# Minibinder replacements against a Globisporangium ultimum protein

The target is a maltose/galactoside acetyltransferase domain-containing protein from Globisporangium ultimum.

Target sequence: MATEKEKMLRGELYRVNSELFQEMTRARHLQRKFNDFIMCDADAKAVLKELLGSLGEDVAIRAPFRCDYGYNIHIADGVFMNFNCVLLDVCEIRIGARTMFGPNVPGLLNQKDFRPSSESRSSRALIG

Starting minibinder: SPAASLSARGSPIAIKPQRVDGERVLNVTIGPPGADADDWEPDSPDAFTISVTLDEDDRPRVRTSGAPPKDAEPDIRFAVALARSIR

Here is the predicted structure of the unmutated complex.
């Protein structure tokens, strides 16, 4: 009979039992500790190594960072994650080497063509 | 140069893998501009979710839900790039 953790990892319906709750609680404590660092220095990376399933070399993650379990997350070498990223790792998440993402990465947007919307307009027509 | 994934407009980003009938779907949710990751929930009605499935040839199949921006093409391109880099 599959455990709730096994059901979760398979994408089946599951309940947060005491095991999963304890694992989420542990992850939340480590996230709070990581998010208290100003810089992603060696001490901050030591916390990430305890939280995540694996952490490659030359990785930088800017706080705040949020995840559900942590141990399902595997980050390859040279990954950069800007602030305000959430990884809902109810299944395995493997981030490939040198992937860079996160909000508002400078120099990757043409500011002329991609101004933040200050007008409250919502569009539902997306597919041409 | 490394594969760069553009972020949308200063918004927080949530990534959630899902398995639907044995098929892996990567859900990329983009929060409203200015939302704080600590206070924002990915299931918020003002969030925009892009669900990406890659076939055997890495061709994307995309579904969207939630509150799309007026021009969602950059967000969709971003989500597809992430799906190719995150397994």
């Amino acid at each position: 009979m599959a455990t709730e953790k096994e059901k979760m990892l398979r994408g089946e319906l599951y309940r947060v039992n005491s095991e999963l709750f304890q694992e989420m609680t542990r992850a939340r404590h480590l996230q709070r500790k990581f998010n208290d660092f100003i810089m992603c220095d060696a001490d901050a990376k030591a916390v990430l190594k305890e939280l995540l399933g694996s952490l490659g070399e030359d990785v930088a993650i800017r706080a705040p960072f949020r995840c559900d379990y942590g141990y399902n997350i595997h980050i390859a070498d040279g990954v950069f994650m800007n602030f305000n990223c959430v990884l809902l790792d109810v299944c395995e998440i493997r981030i490939g080497a040198r992937t860079m993402f996160g909000p508002n990465v400078p120099g990757l947007l043409n500011q002329k063509d991609f101004r933040p919307s200050s007008e409250s307009r919502s569009s539902r027509a997306l597919i041409g | 140069s490394p594969a760069a994934s553009l972020s949308a407009r200063g918004s927080p980003i949530a990534i959630k893998p899902q398995r639907v009938d044995g098929e892996r779907v990567l859900n990329v949710t983009i929060g409203p501009p200015g939302a704080d990751a600590d206070d924002w929930e990915p299931d918020s009605p003002d969030a925009f979710t892009i669900s990406v499935t890659l076939d055997e040839d890495d061709r994307p199949r995309v579904r969207t839900s939630g509150a799309p921006p007026k021009d969602a093409e950059p967000d969709i391109r971003f989500a597809v790039a992430l799906a190719r880099s995150i397994r």

All structures are computed models, and all binding outcomes are predictions drawn from them, not measurements.

## The binder's N-terminal region and C-terminus

Design 1 combines S11W and R87W. Binder S11 grazes target P103, and binder R87 hydrogen bonds with target R94, backbone to backbone. With these replacements, predicted binding goes down. The binder sits differently: W11 finds no lasting contact, and the backbone of W87 bonds to target K112 instead. Either bulky ring could be responsible.

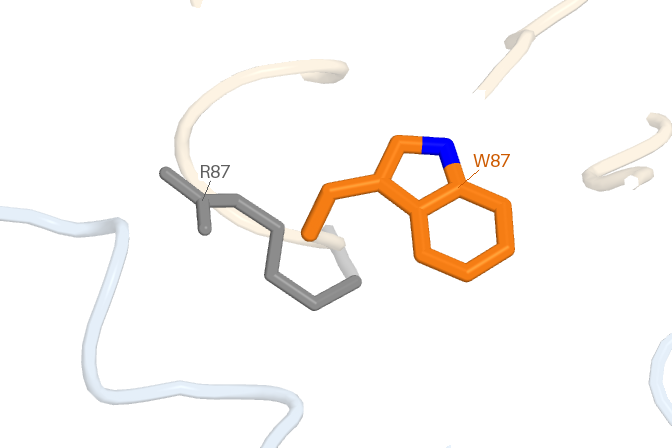
R87W with the old binder laid onto the new pose and no target residue close enough to draw; close-ups show old side chains in gray, new ones in orange and target residues in blue. Each close-up shows one of several predicted models, with close polar atoms joined by dashes; only those that persist from model to model count as bonds in the text.

Design 2 makes A14Y in the binder's first strand, where the alanine rests on target V86. Predicted binding drops sharply from that of the starting design. No reliable pose emerges. Since binder I13 and I15 pair with the target's backbone on either side, a large ring here probably holds the strands apart.

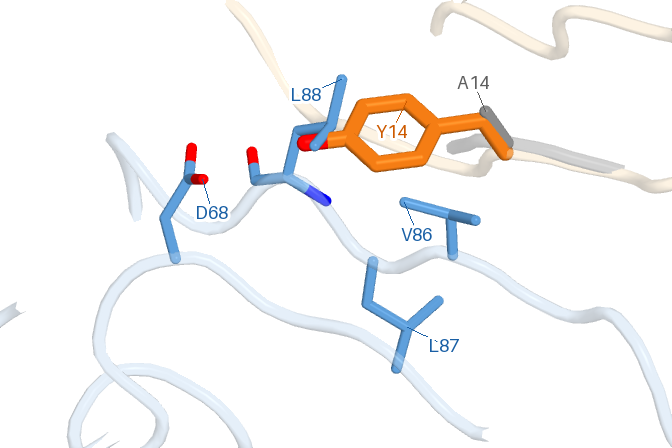
A14Y laid onto the earlier pose, with target D68, V86, L87 and L88.

Design 3 pairs S7K with A14F, at binder positions that lie against target P103 and V86, respectively. The predicted call is worse. The placement is again uncertain, consistent with crowding at position 14, although the lysine may contribute.

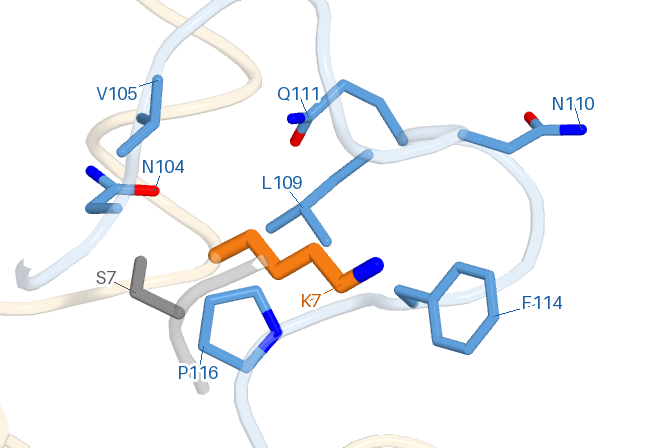
S7K laid onto the earlier pose, with target residues including N104, V105 and L109.

Design 4 makes A3S in the binder's first helix, where the alanine brushes target M100. This variant is a weaker predicted binder than the starting design. In a shifted pose, S3 skims target P106 and G107, binder S7 meets target N104, and binder P42 leaves target L88. That distant loss may matter more than the added hydroxyl.

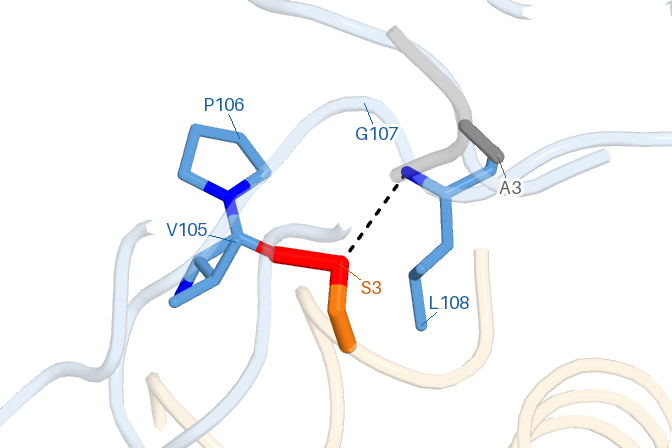
A3S with the old binder laid onto the new pose, beside target V105, P106, G107 and L108.

## Contacts around target L88, R66 and I95

Design 5 combines K16D and P74A. Binder K16 lies against target L88, while binder P74 has no regular partner. If both are replaced, predicted binding falls steeply, and the complex cannot be placed reliably. A short, charged aspartate seems a poor neighbor for leucine, but its effect is not isolated.

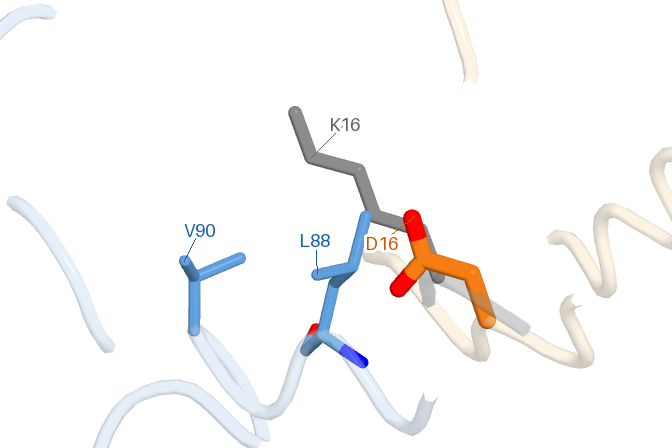
K16D laid onto the earlier pose, with target L88 and V90.

Design 6 makes E41K, at a binder glutamate that forms a salt bridge with target R66. Predicted binding rises, and this becomes the best design so far. K41 makes no persistent contact, and binder S7 comes off target P103. The contacts do not explain the gain, but the salt bridge is evidently dispensable in this model.

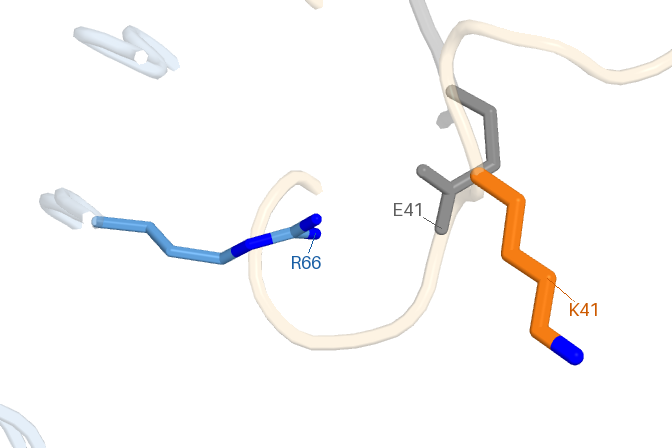
E41K beside target R66.

Design 7 adds K16V to the E41K design, replacing the lysine that rests on target L88. The predicted call is much worse. V16 still touches L88, and binder S7 returns to target P103, so the contacts give no clear cause. Lysine's length or charge may supply something that both valine and aspartate lack.

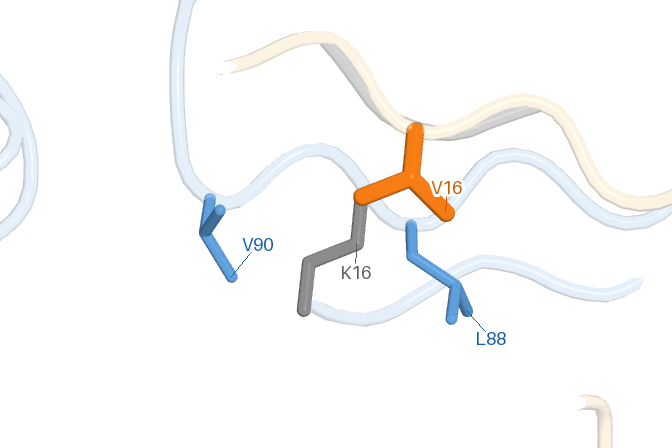
K16V with target L88 and V90.

Design 8 makes I86E, where the binder's isoleucine packs against target I95. As a variant of the best design so far, it is predicted to bind far more weakly. E86 lies against target R94 instead, and the pose moves. Binder D38 gains a salt bridge with target R66, but the binder's backbone loses hydrogen bonds from A35 and A37 to target N84 and from W40 to R66. The hydrophobic contact with I95 probably helps seat the whole binder.

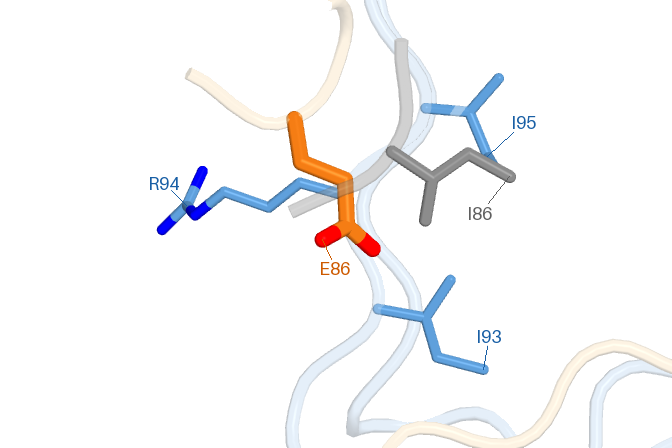
I86E with target I93, R94 and I95.

## The binder's first strand and second helix

Design 9 combines A14N and A81E. Binder A14 sits on target V86, and binder A81 has no stable contact. With both replacements, predicted binding goes far down, leaving no dependable pose. Asparagine, like the aromatic rings, may be too large for position 14, though the new charge at 81 could also interfere.

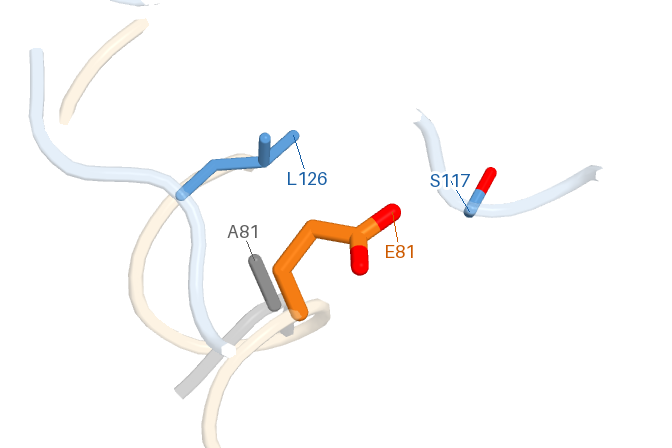
A81E laid onto the earlier pose, with target S117 and L126.

Design 10 pairs A14Y with F78L, at binder residues that meet target V86 and F101, respectively. Given this pair, predicted binding drops steeply, and the binder's position is unresolved. A14Y alone had the same effect on the starting design, so little can be inferred about leucine at 78.

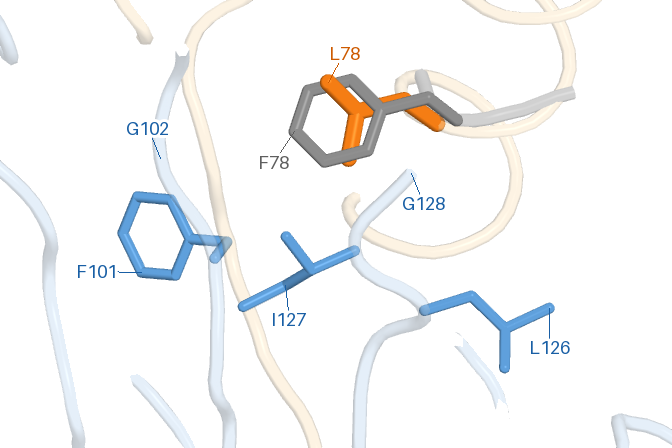
F78L laid onto the earlier pose, with target residues including F101, G102 and L126.

## The binder's long loop and chain ends

Design 11 makes D38P, where the binder's aspartate only grazes target N35 and R66. The predicted call is worse. P38 reaches target P64, but the pose shifts and binder A35 loses its backbone hydrogen bond to target N84. Proline's rigid ring probably distorts the loop.

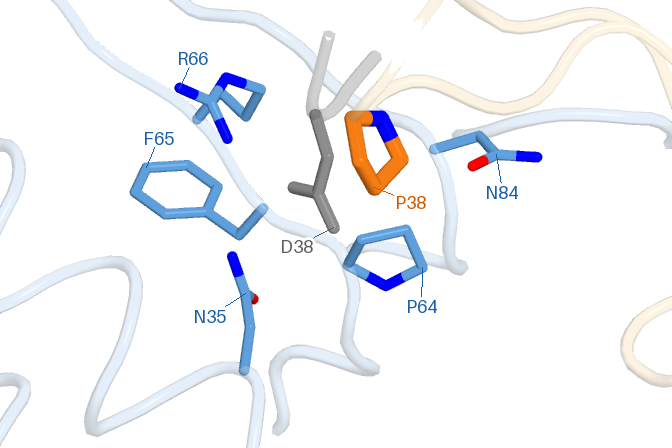
D38P with target N35, P64, F65, R66 and N84.

Design 12 combines S7H and R87D. In the best design so far, binder S7 and R87 form backbone hydrogen bonds with target N104 and R94, respectively. The variant is a much weaker predicted binder. The pose shifts and H7 only brushes N104, while D87 keeps its bond to R94. The lost bond at 7 or the charge reversal at 87 could each be the cause.

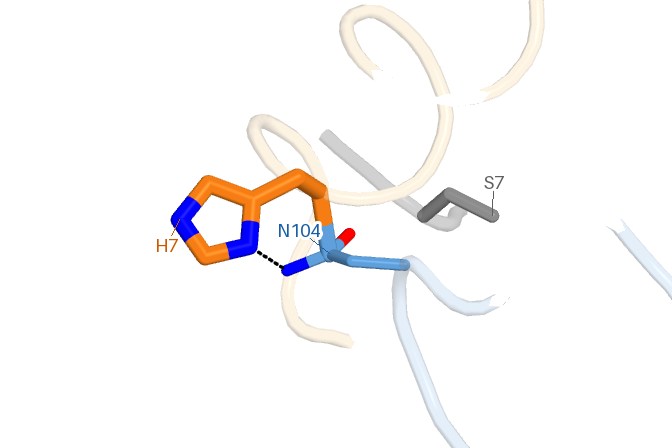
S7H with the old binder laid onto the new pose, beside target N104.

Design 13 makes R87W on its own, at the binder residue whose backbone pairs with target R94. With this replacement, predicted binding goes down heavily, and no trustworthy pose is found. The side chain thus appears to matter even though the contact runs through the backbone, for reasons the contacts do not reveal.

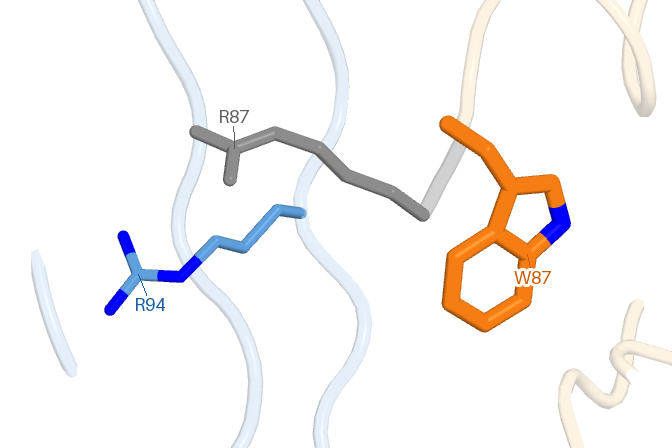
R87W laid onto the earlier pose, with target R94.

Design 14 combines A35V and D38L. The backbone of binder A35 bonds to target N84, and binder D38 lightly touches target N35 and R66. Predicted binding rises, making this the best design so far, with E41K retained. In an adjusted pose, V35 keeps the N84 bond and L38 packs against target P64 and R66. Leucine plausibly covers these side chains without proline's backbone constraint, but neither replacement can be credited alone.

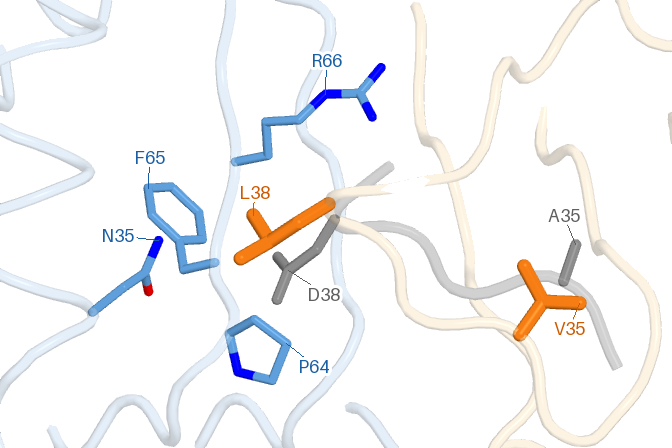
D38L and A35V with target N35, P64, F65 and R66.

Design 15 pairs D36H with L38S. Binder D36 skims target P64 and N84, and binder L38 rests on P64 and R66. The predicted call is no real difference, so the replacements are not carried forward. The pose shifts, S38 makes only light contact, and H36 settles on P64. Histidine may make up for the leucine, or the leucine may contribute little.

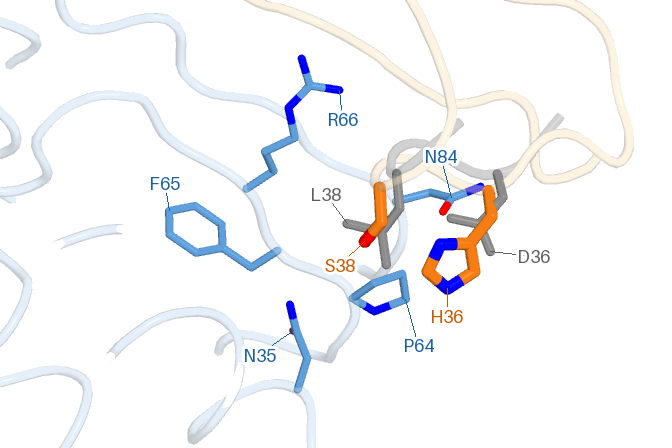
L38S and D36H with target N35, P64, F65, R66 and N84.

## The paired strand and flanking loops

Design 16 makes K16P, where the binder's lysine now lies across target L88 and V90. As a variant of the best design so far, it is a far weaker predicted binder, with no settled pose. Proline lacks lysine's reach and charge, as the other replacements here do, and probably also bends the paired strand.

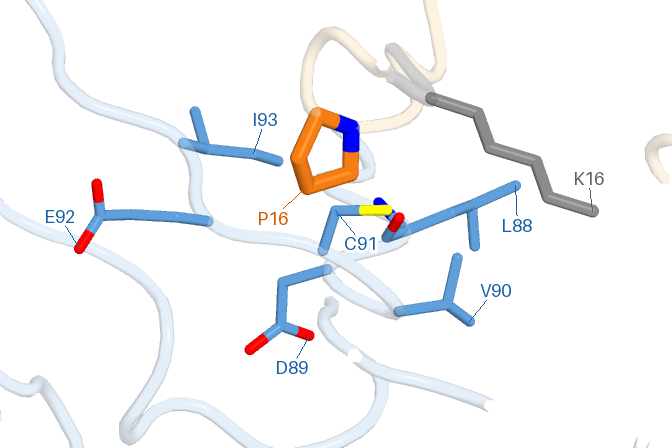
K16P laid onto the earlier pose, with target L88 through I93.

Design 17 combines S11A and K41E. Binder S11 brushes target N84, and binder K41 has no consistent partner. If both replacements are made, predicted binding goes up, and they are kept. The pose shifts, A11 lightly touches target N84 and P103, and E41 restores the salt bridge with target R66. Removing that bridge was favorable earlier, so either its value depends on the remodeled loop or S11A supplies the gain.

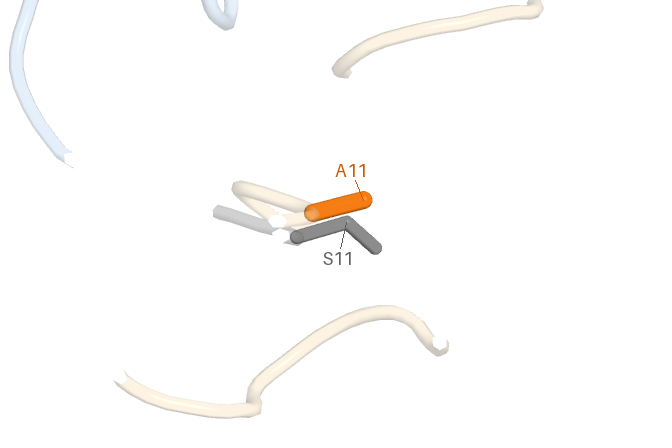
S11A, with no target residue close enough to draw.

## What the target favors

Design 17 is the best overall. It differs from the start by S11A, A35V and D38L, and is predicted to bind far better, with a confidently modeled interface.

Final sequence: SPAASLSARGAPIAIKPQRVDGERVLNVTIGPPGVDALDWEPDSPDAFTISVTLDEDDRPRVRTSGAPPKDAEPDIRFAVALARSIR

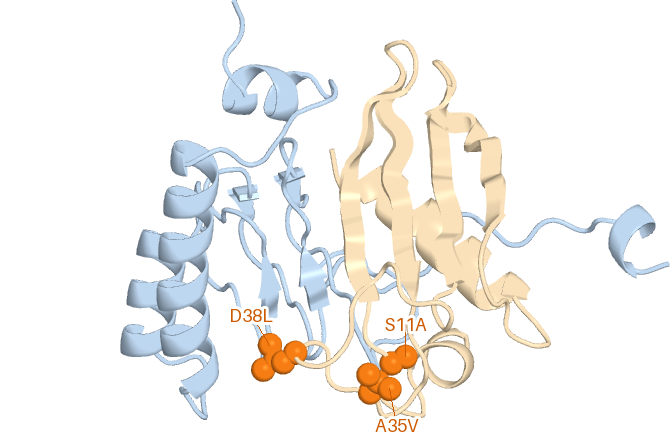
The final complex, with the target in pale blue, the binder in pale orange and side chains that differ from the start as orange spheres.

The predictions favor a binder strand whose I13 and I15 pair with the backbone of target N84, V86 and L88. Along it, they favor a small alanine at 14 and a long lysine at 16. Binder I15, F78 and L82 surround target F101, and binder P17 meets target C91 and I93, although these hydrophobic contacts are not tested individually. At the C-terminus, where binder S85 and R87 bond to the backbone of target G96 and R94, the models prefer hydrophobic I86 against target I95 and arginine at 87.

In the long loop, the predictions favor keeping the backbone bonds from binder 35, 37 and 40 to target N84 and R66. Valine at 35 with leucine at 38 suits this surface, though leucine is not shown to be essential, and the preferred charge at 41 remains unsettled. The predictions argue against larger side chains at 14, shorter ones at 16, proline at 38, glutamate at 86, tryptophan at 87 and serine at 3.